The target is a HAD family hydrolase from Gammaproteobacteria.

Target sequence: MLALLQGKRMYALFDLDGTVHDKAQSLKACAESMHNKFLDSGGDANQFIDEFVKENCIIQPKAKVFENLASKFNIEPDIEANMLKYFDESFQNYSKRFDGVLECMNYLKGEGVKIACVTNGRGFFQRNKIKALGLECFFDVIVTSGELSIKKPDPIIFNAALEKLGASSDNSVFIGDNLKADMEPSKKLGMRTIWVNNKSNLKPEFVDYKLSSFSEFRDIWQAITRR

Starting minibinder: GLEKALEKIEDMTDDEDIADVLYYALKNKGDEETSKEILEAFRKKPGYLQNVKDLYEEYKDNWEEDFVEFIERFIDSLENGGYSFILNQ

Predicted structure:
């Protein structure tokens, strides 16, 4: 109530990967399609899917991921090459949202909140992912590190998003899963912070709020904006 | 291929993309023209040297020795203007 009576508009800035985009479920969906398309109905579909997700969660060259999978599952080199090509061309089509994200976005738009996405990644790649998630229509501003040649945690990318929104840091909230890339820099700039994490019971003291599920988002947002 | 690697170099910022391009460069280190085009594309991008150095420090104990050694030579080439990652020195 008081924040609304003061006439200040509030702004929301979201990270993409690990915040609204569920990478693990996205990889699982891609693995299911890949097994069906390139590997026969041989009885190890679940073993392939599990290993595919495991290997793709390790930071390593994608070609190395497919070399490891080919070795483990005895995949011929031409099939291995076609699978890598398919991943490069199609993975974004398997993008999955975390539960409650769509409701969160609808809530914020209903409150008149302008929303930005601030994401590290290649411009066309991240924008295609946003579209595949069905979230493009909610973001008034999309800023990618690839388009700026500057990535989080550099304050320049955050300030670029704020400028495009017409916002200041003191009336903006950053929602992200990465303490170093999202929370520390946004807090240092004077934004309120919502840390997306469903694995830790502990919230760092510098973080304002912890979000374990998007079902909690409305209550947290109201706590920030109505005080 | 080379065309796709060069397209990725234009706007890559994250560790997986950088690792992809460096691994492609390792696999093609015997092709002098390909290797030089990749190195020159990195040289044109402000901050890429530091990004490769950060990636090296983060992952040098996790990746295979030949890849790690290749990255060391690639960093040297970026810093010193040569092509040591192609040649024995």
């Amino acid at each position: 109530m008081l924040a609304l009576l003061q006439g200040k508009r509030m702004y929301a800035l979201f990270d993409l990967d690990g915040t609204v985009h569920d990478k693990a479920q996205s990889l699982k969906a891609c693995a299911e399609s890949m097994h069906n398309k390139f590997l026969d109905s041989g009885g190890d579909a679940n073993q392939f899917i599990d290993e595919f997700v495991k290997e793709n969660c390790i930071i390593q060259p994608k070609a190395k991921v497919f070399e490891n999978l080919a070795s483990k599952f005895n995949i011929e080199p031409d099939i291995e090459a076609n699978m890598l090509k398919y991943f490069d061309e199609s993975f974004q089509n398997y993008s999955k949202r975390f539960d409650g994200v769509l409701e969160c976005m609808n809530y914020l738009k209903g409150e008149g909140v302008k929303i930005a996405c601030v994401t590290n990644g290649r411009g066309f790649f991240q924008r295609n992912k946003i579209k595949a998630l069905g979230l493009e229509c909610f973001f008034d501003v999309i800023v990618t590190s690839g388009e700026l040649s500057i990535k989080k945690p550099d304050p320049i990318i955050f300030n670029a998003a704020l400028e495009k929104l017409g916002a200041s840091s003191d009336n903006s909230v950053f929602i992200g899963d990465n303490l170093k890339a999202d929370m520390e820099p946004s807090k240092k700039l004077g934004m309120r912070t919502i840390w997306v994490n469903n694995k830790s019971n502990l919230k760092p003291e510098f973080v304002d709020y912890k979000l374990s599920s998007f079902s909690e988002f409305r209550d947290i947002w109201q706590a920030i904006t109505r005080r | 291929g080379l065309e796709k690697a060069l397209e990725k170099i234009e706007d890559m910022t994250d560790d997986e993309d950088i690792a992809d391009v460096l691994y492609y460069a390792l696999k093609n280190k015997g092709d002098e023209e390909t290797s030089k085009e990749i190195l020159e594309a990195f040289r044109k991008k402000p901050g890429y040297l530091q990004n490769v150095k950060d990636l090296y420090e983060e992952y040098k104990d996790n990746w295979e020795e030949d890849f790690v050694e290749f990255i060391e030579r690639f960093i040297d080439s970026l810093e010193n203007g040569g092509y040591s990652f192609i040649l024995n020195q």

All structures and changes in binding described here are computed predictions, not measurements.

What happens on changing the binder's tyrosine 23 to phenylalanine, in helix 2?

The variant scores below the starting design, which remains the reference, the best design so far. The ring still lies against target Pro61, Ala63, Lys64 and Glu67, but without its hydroxyl it cannot hydrogen-bond to Glu67. That probably matters, though binder Thr13 also loses its backbone hydrogen bond to target Lys151.

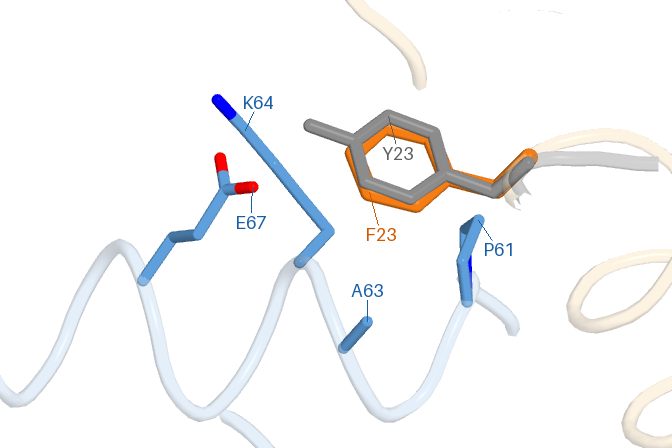
Tyrosine 23 to phenylalanine, with the old side chain gray, the new one orange, and target Pro61, Ala63, Lys64 and Glu67 blue. Dashes in these pictures mark polar contacts in a single prediction; a bond that most other predictions lack is treated as absent in the text.

How does the binder fare with glutamate 16 to aspartate and alanine 19 to tryptophan in helix 2, plus tyrosine 59 to phenylalanine in helix 4?

It ranks far lower and cannot be placed reliably on the target. In the reference, Glu16 forms salt bridges with target Lys23 and Lys62, Ala19 meets target Pro61, and Tyr59 meets target Ile59. A shorter acid may fall short, or tryptophan may crowd the interface, but this round cannot separate the causes.

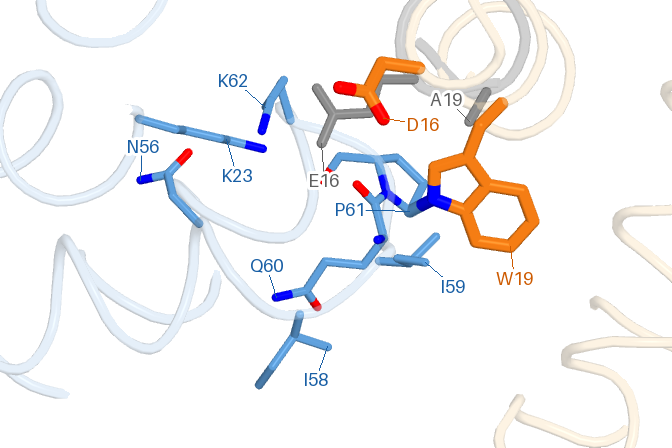
Glutamate 16 to aspartate and alanine 19 to tryptophan, near target Lys23, Ile59, Pro61 and Lys62.

What about aspartate 17 to asparagine in helix 2, with the loop edits lysine 45 to histidine and glutamate 64 to isoleucine?

Together they score far below the reference. Binder positions 17 and 64 still touch target Arg122 and Lys64, respectively, but neutral side chains cannot keep the salt bridges, a plausible cost. Position 45 loses a glancing contact with target Ser149, and binder Thr13 trades target Lys151 for Ser145, Gly146 and Ser149.

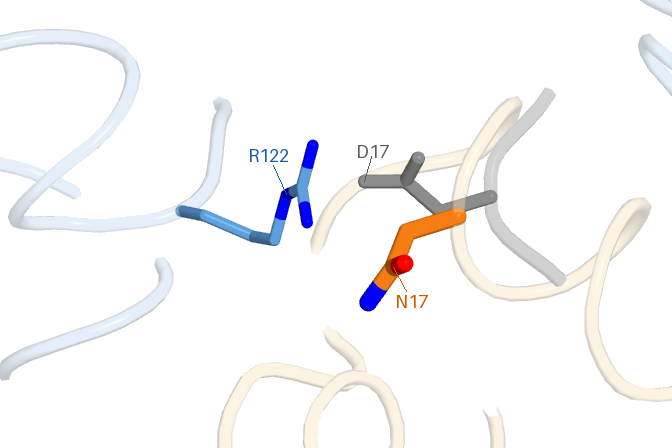
Aspartate 17 to asparagine, beside target Arg122.

Does aspartate 20 to glutamate, in helix 2, make a difference?

Yes, the design ranks lower. Asp20 hydrogen-bonds to the backbone of target Lys62, whereas the longer glutamate rests on target Pro61, and nearby contacts rearrange. Since the charge is unchanged, length seems to matter here.

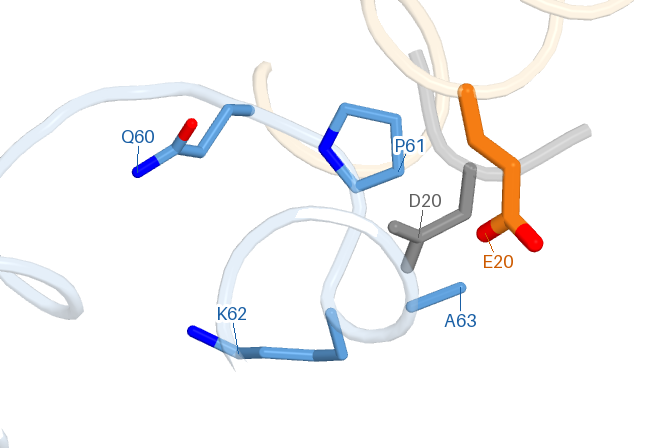
Aspartate 20 to glutamate, with target Gln60 through Ala63.

What follows from alanine 19 to leucine in helix 2, asparagine 51 to aspartate in helix 4, and tryptophan 63 to phenylalanine in a loop?

This design scores above the reference and replaces it, so all three edits carry forward. Leu19 covers target Ile59, Gln60 and Pro61, where alanine reaches only Pro61. Asp51 turns a faint contact with target Lys151 into a salt bridge. Phe63 gives up tryptophan's hydrogen bond to the target Ile59 backbone and only grazes that loop. Fuller packing and charge pairing may explain the gain, but no edit is isolated.

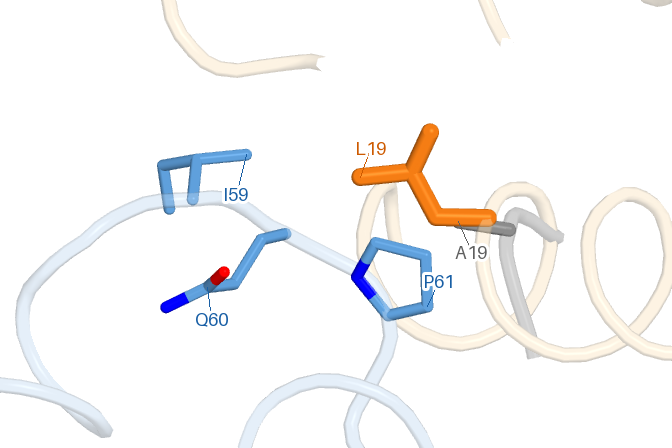
Alanine 19 to leucine, with target Ile59, Gln60 and Pro61.

Where does asparagine 62 to arginine, in helix 4, leave the design?

It ranks lower than the new reference. Asn62 sits against target Ile58 and hydrogen-bonds to the target Ile59 backbone, while arginine finds no lasting partner, perhaps being too long. The salt bridge from binder Asp17 to target Arg122 also disappears.

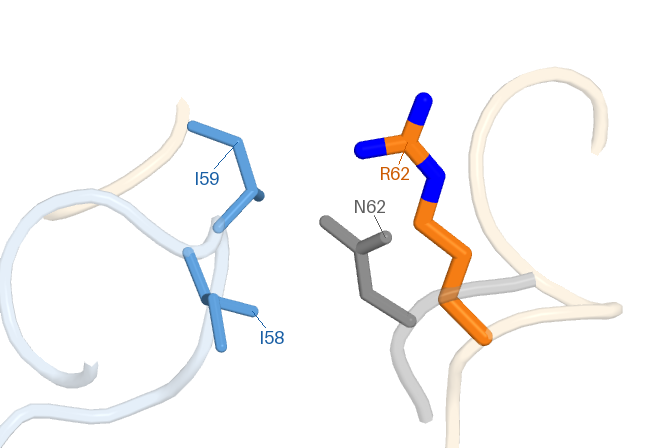
Asparagine 62 to arginine, beside target Ile58 and Ile59.

What if a round combines aspartate 17 to threonine, tyrosine 59 to valine and glutamate 64 to aspartate?

The result scores below the reference. Thr17 only brushes target Arg122, while Val59 still touches target Ile59 and Asp64 still pairs with target Lys64. The lost Arg122 salt bridge is the most visible change, but either shortened side chain at 59 or 64 could contribute.

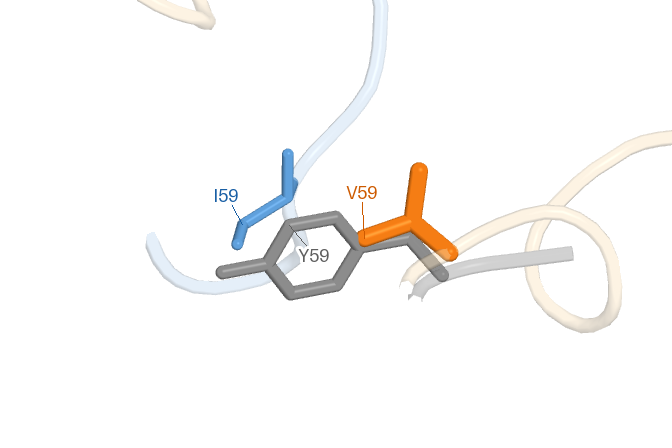
Tyrosine 59 to valine, beside target Ile59.

How do leucine 19 to alanine and tyrosine 23 to lysine work alongside aspartate 66 to glutamate, in helix 5?

The variant ranks far lower, with no dependable model of the complex. Binder Asp66 has no stable target contact to lose, so suspicion falls on removing Leu19 and Tyr23, which together cover much of the target from Ile59 to Glu67.

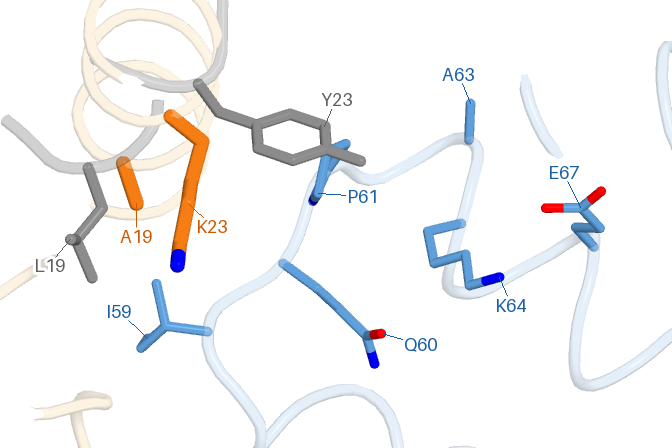
Tyrosine 23 to lysine and leucine 19 to alanine, near target Ile59, Pro61, Lys64 and Glu67.

What does asparagine 62 to aspartate do?

It scores below the reference, and the contacts with target Ile58 and Ile59 vanish. Aspartate has nearly the same shape but carries a charge and lacks the amide's hydrogen-bond donor. Taken with arginine's result, this suggests a preference for a short, neutral amide.

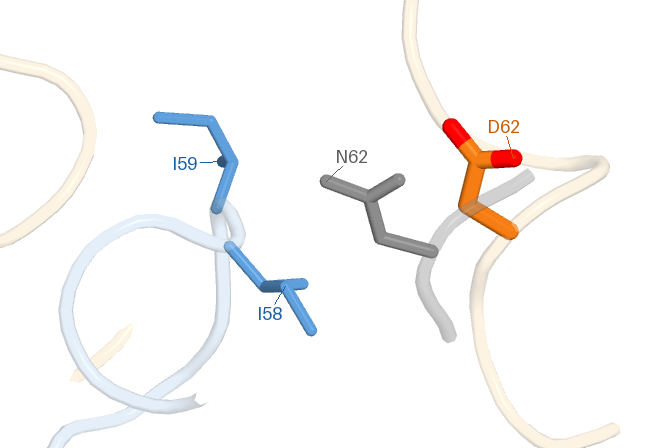
Asparagine 62 to aspartate, beside target Ile58 and Ile59.

And tyrosine 23 to lysine on its own?

This single edit ranks far lower and leaves the binder's placement uncertain. Lysine could in principle pair with target Glu67, but it lacks the broad ring that lies on target Pro61 and Ala63, and it would bring positive charge near target Lys64. The ring appears central to the interface.

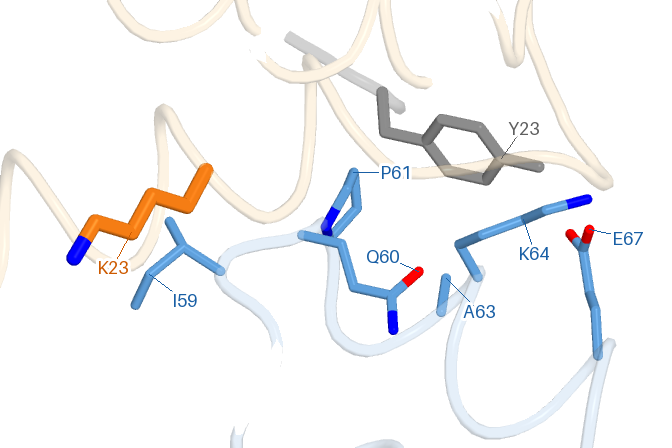
Tyrosine 23 to lysine, overlaid on the earlier design's pose, near target Pro61, Ala63, Lys64 and Glu67.

How does tyrosine 59 to valine fare alone?

The design scores below the reference. Both side chains touch target Ile59, so the contacts do not explain the drop. This edit may also account for some of the earlier loss in the round with Thr17 and Asp64.

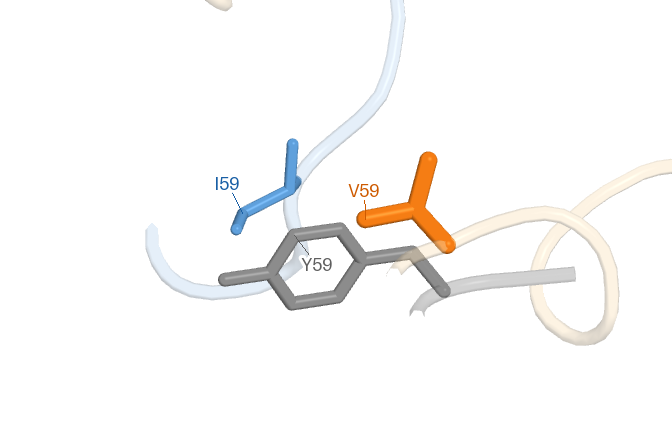
Tyrosine 59 to valine, with target Ile59.

What is the effect of glutamate 64 to serine?

The ranking is about level, and the reference keeps Glu64. Serine loses the salt bridge to target Lys64 and holds no contact in its place. That pairing therefore seems to add little, as is common for charges exposed to water.

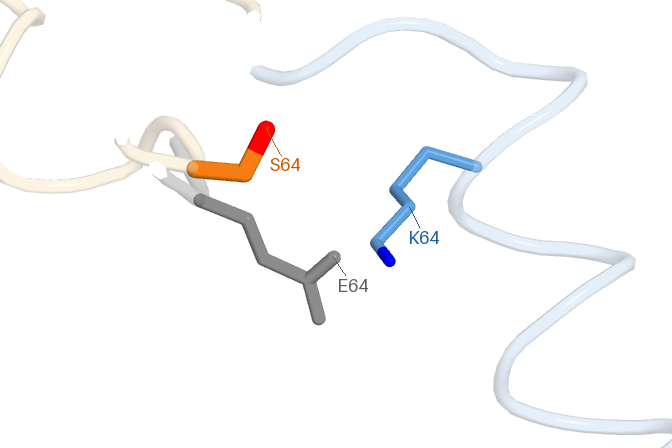
Glutamate 64 to serine, beside target Lys64.

What comes of aspartate 11 to glutamate, in a loop, with tyrosine 23 to asparagine and glutamate 64 to threonine?

The combination scores far below the reference and yields no trustworthy bound arrangement. Given the single edits at 23 and 64, losing the Tyr23 ring is the likeliest cause, although disturbing binder Asp11's contact with target Arg122 may contribute.

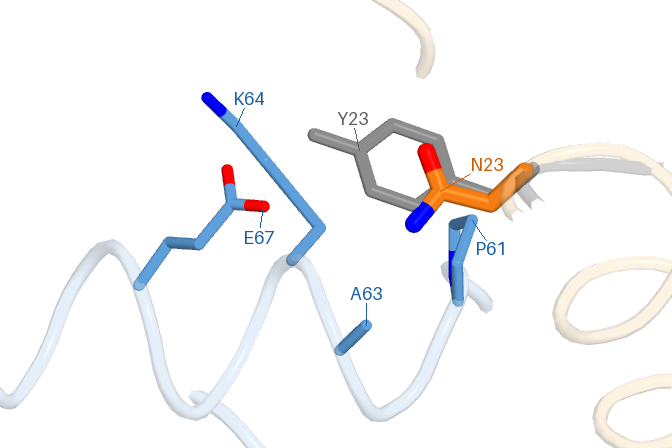
Tyrosine 23 to asparagine, overlaid on the earlier design's pose, with target Pro61, Ala63, Lys64 and Glu67.

How about aspartate 20 to lysine, tyrosine 59 to phenylalanine and phenylalanine 63 to isoleucine?

The design ranks far lower, and how it would sit on the target is unclear. Lysine replaces the acid that bonds to the target Lys62 backbone, and its charge could be repelled there. The other edits, beside target Ile59 and Gln60, may share the blame.

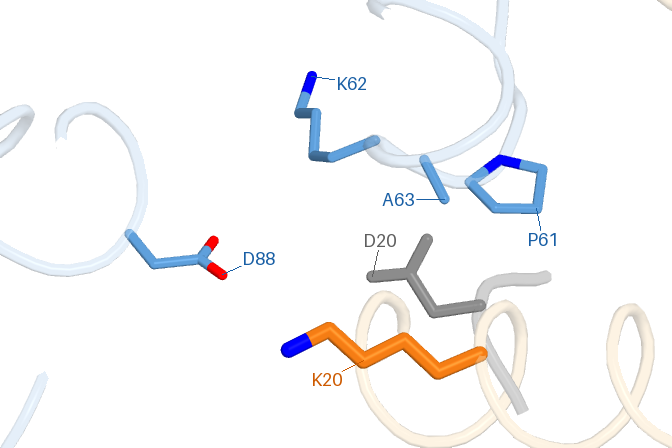
Aspartate 20 to lysine, with target Pro61, Lys62, Ala63 and Asp88.

Where do aspartate 17 to tyrosine, phenylalanine 63 to methionine and glutamate 64 to tyrosine lead?

They score far below the reference. Tyr17 hydrogen-bonds to target Arg122 and Tyr64 leans on target Lys64, but both salt bridges are gone. Met63 loses phenylalanine's light contact, and binder Asn62 lets go of target Ile58 and Ile59. These losses may add up.

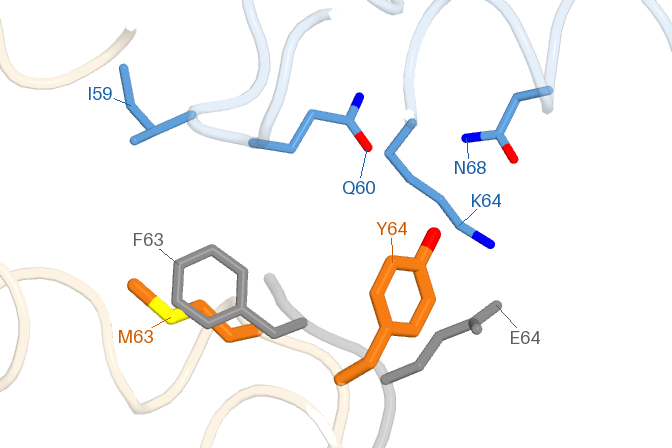
Glutamate 64 to tyrosine and phenylalanine 63 to methionine, with target Ile59, Gln60, Lys64 and Asn68.

What happens with lysine 4 to tyrosine, in helix 1?

The variant ranks higher and becomes the reference. Lysine hardly reaches target Asp88, whereas tyrosine rests against it. Binder Met12 gains a backbone-to-backbone hydrogen bond with target Gly146 and contact with target Lys151, while binder Asp11 and Leu19 lose touch with target Arg122 and Pro61, respectively. The benefit may come from the ring, the accompanying adjustments, or both.

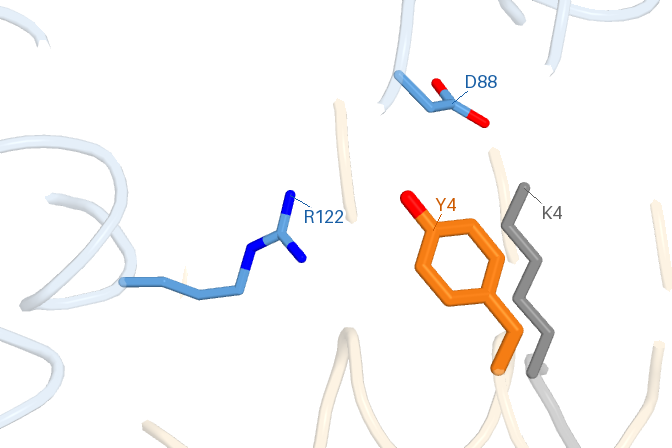
Lysine 4 to tyrosine, with target Asp88 and Arg122.

The best design overall ranks higher than the start and has a confidently predicted interface. It carries lysine 4 to tyrosine, alanine 19 to leucine, asparagine 51 to aspartate and tryptophan 63 to phenylalanine.

Final sequence: GLEYALEKIEDMTDDEDILDVLYYALKNKGDEETSKEILEAFRKKPGYLQDVKDLYEEYKDNFEEDFVEFIERFIDSLENGGYSFILNQ

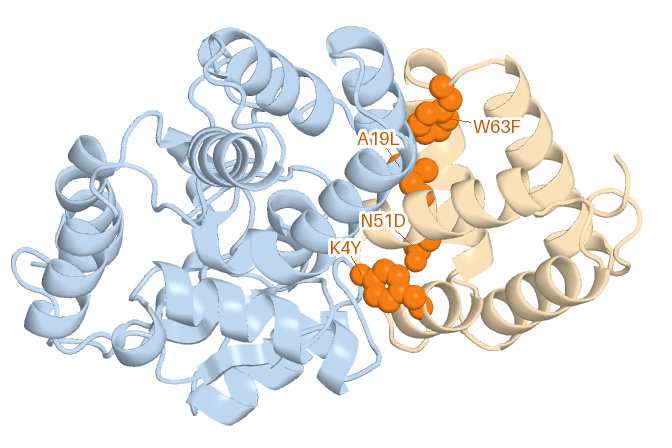
The final complex, with the target pale blue, the binder pale orange, and side chains that differ from the start as orange spheres.

Against this target, the predictions favor a binder anchored by helix 2. The clearest preference is for tyrosine at 23, with its ring on target Pro61, Ala63 and Lys64 and its hydroxyl bonded to target Glu67. Position 20 prefers a short aspartate at the target Lys62 backbone. In helix 4, Tyr59 and the neutral amide of Asn62 suit the target loop around Ile59, and in helix 1, tyrosine at 4 is preferred to lysine beside target Asp88.

Combined edits also point, less certainly, to leucine at 19 and to acids facing the target's positive charges: binder Glu16 at target Lys23 and Lys62, Asp17 at target Arg122, and Asp51 at target Lys151. The salt bridge from binder Glu64 looks dispensable. The predictions argue against removing the ring or hydroxyl at 23, lengthening the acid at 20, shrinking 59 to valine or putting a charge at 62, and probably against neutralizing 17 or reversing the charge at 20.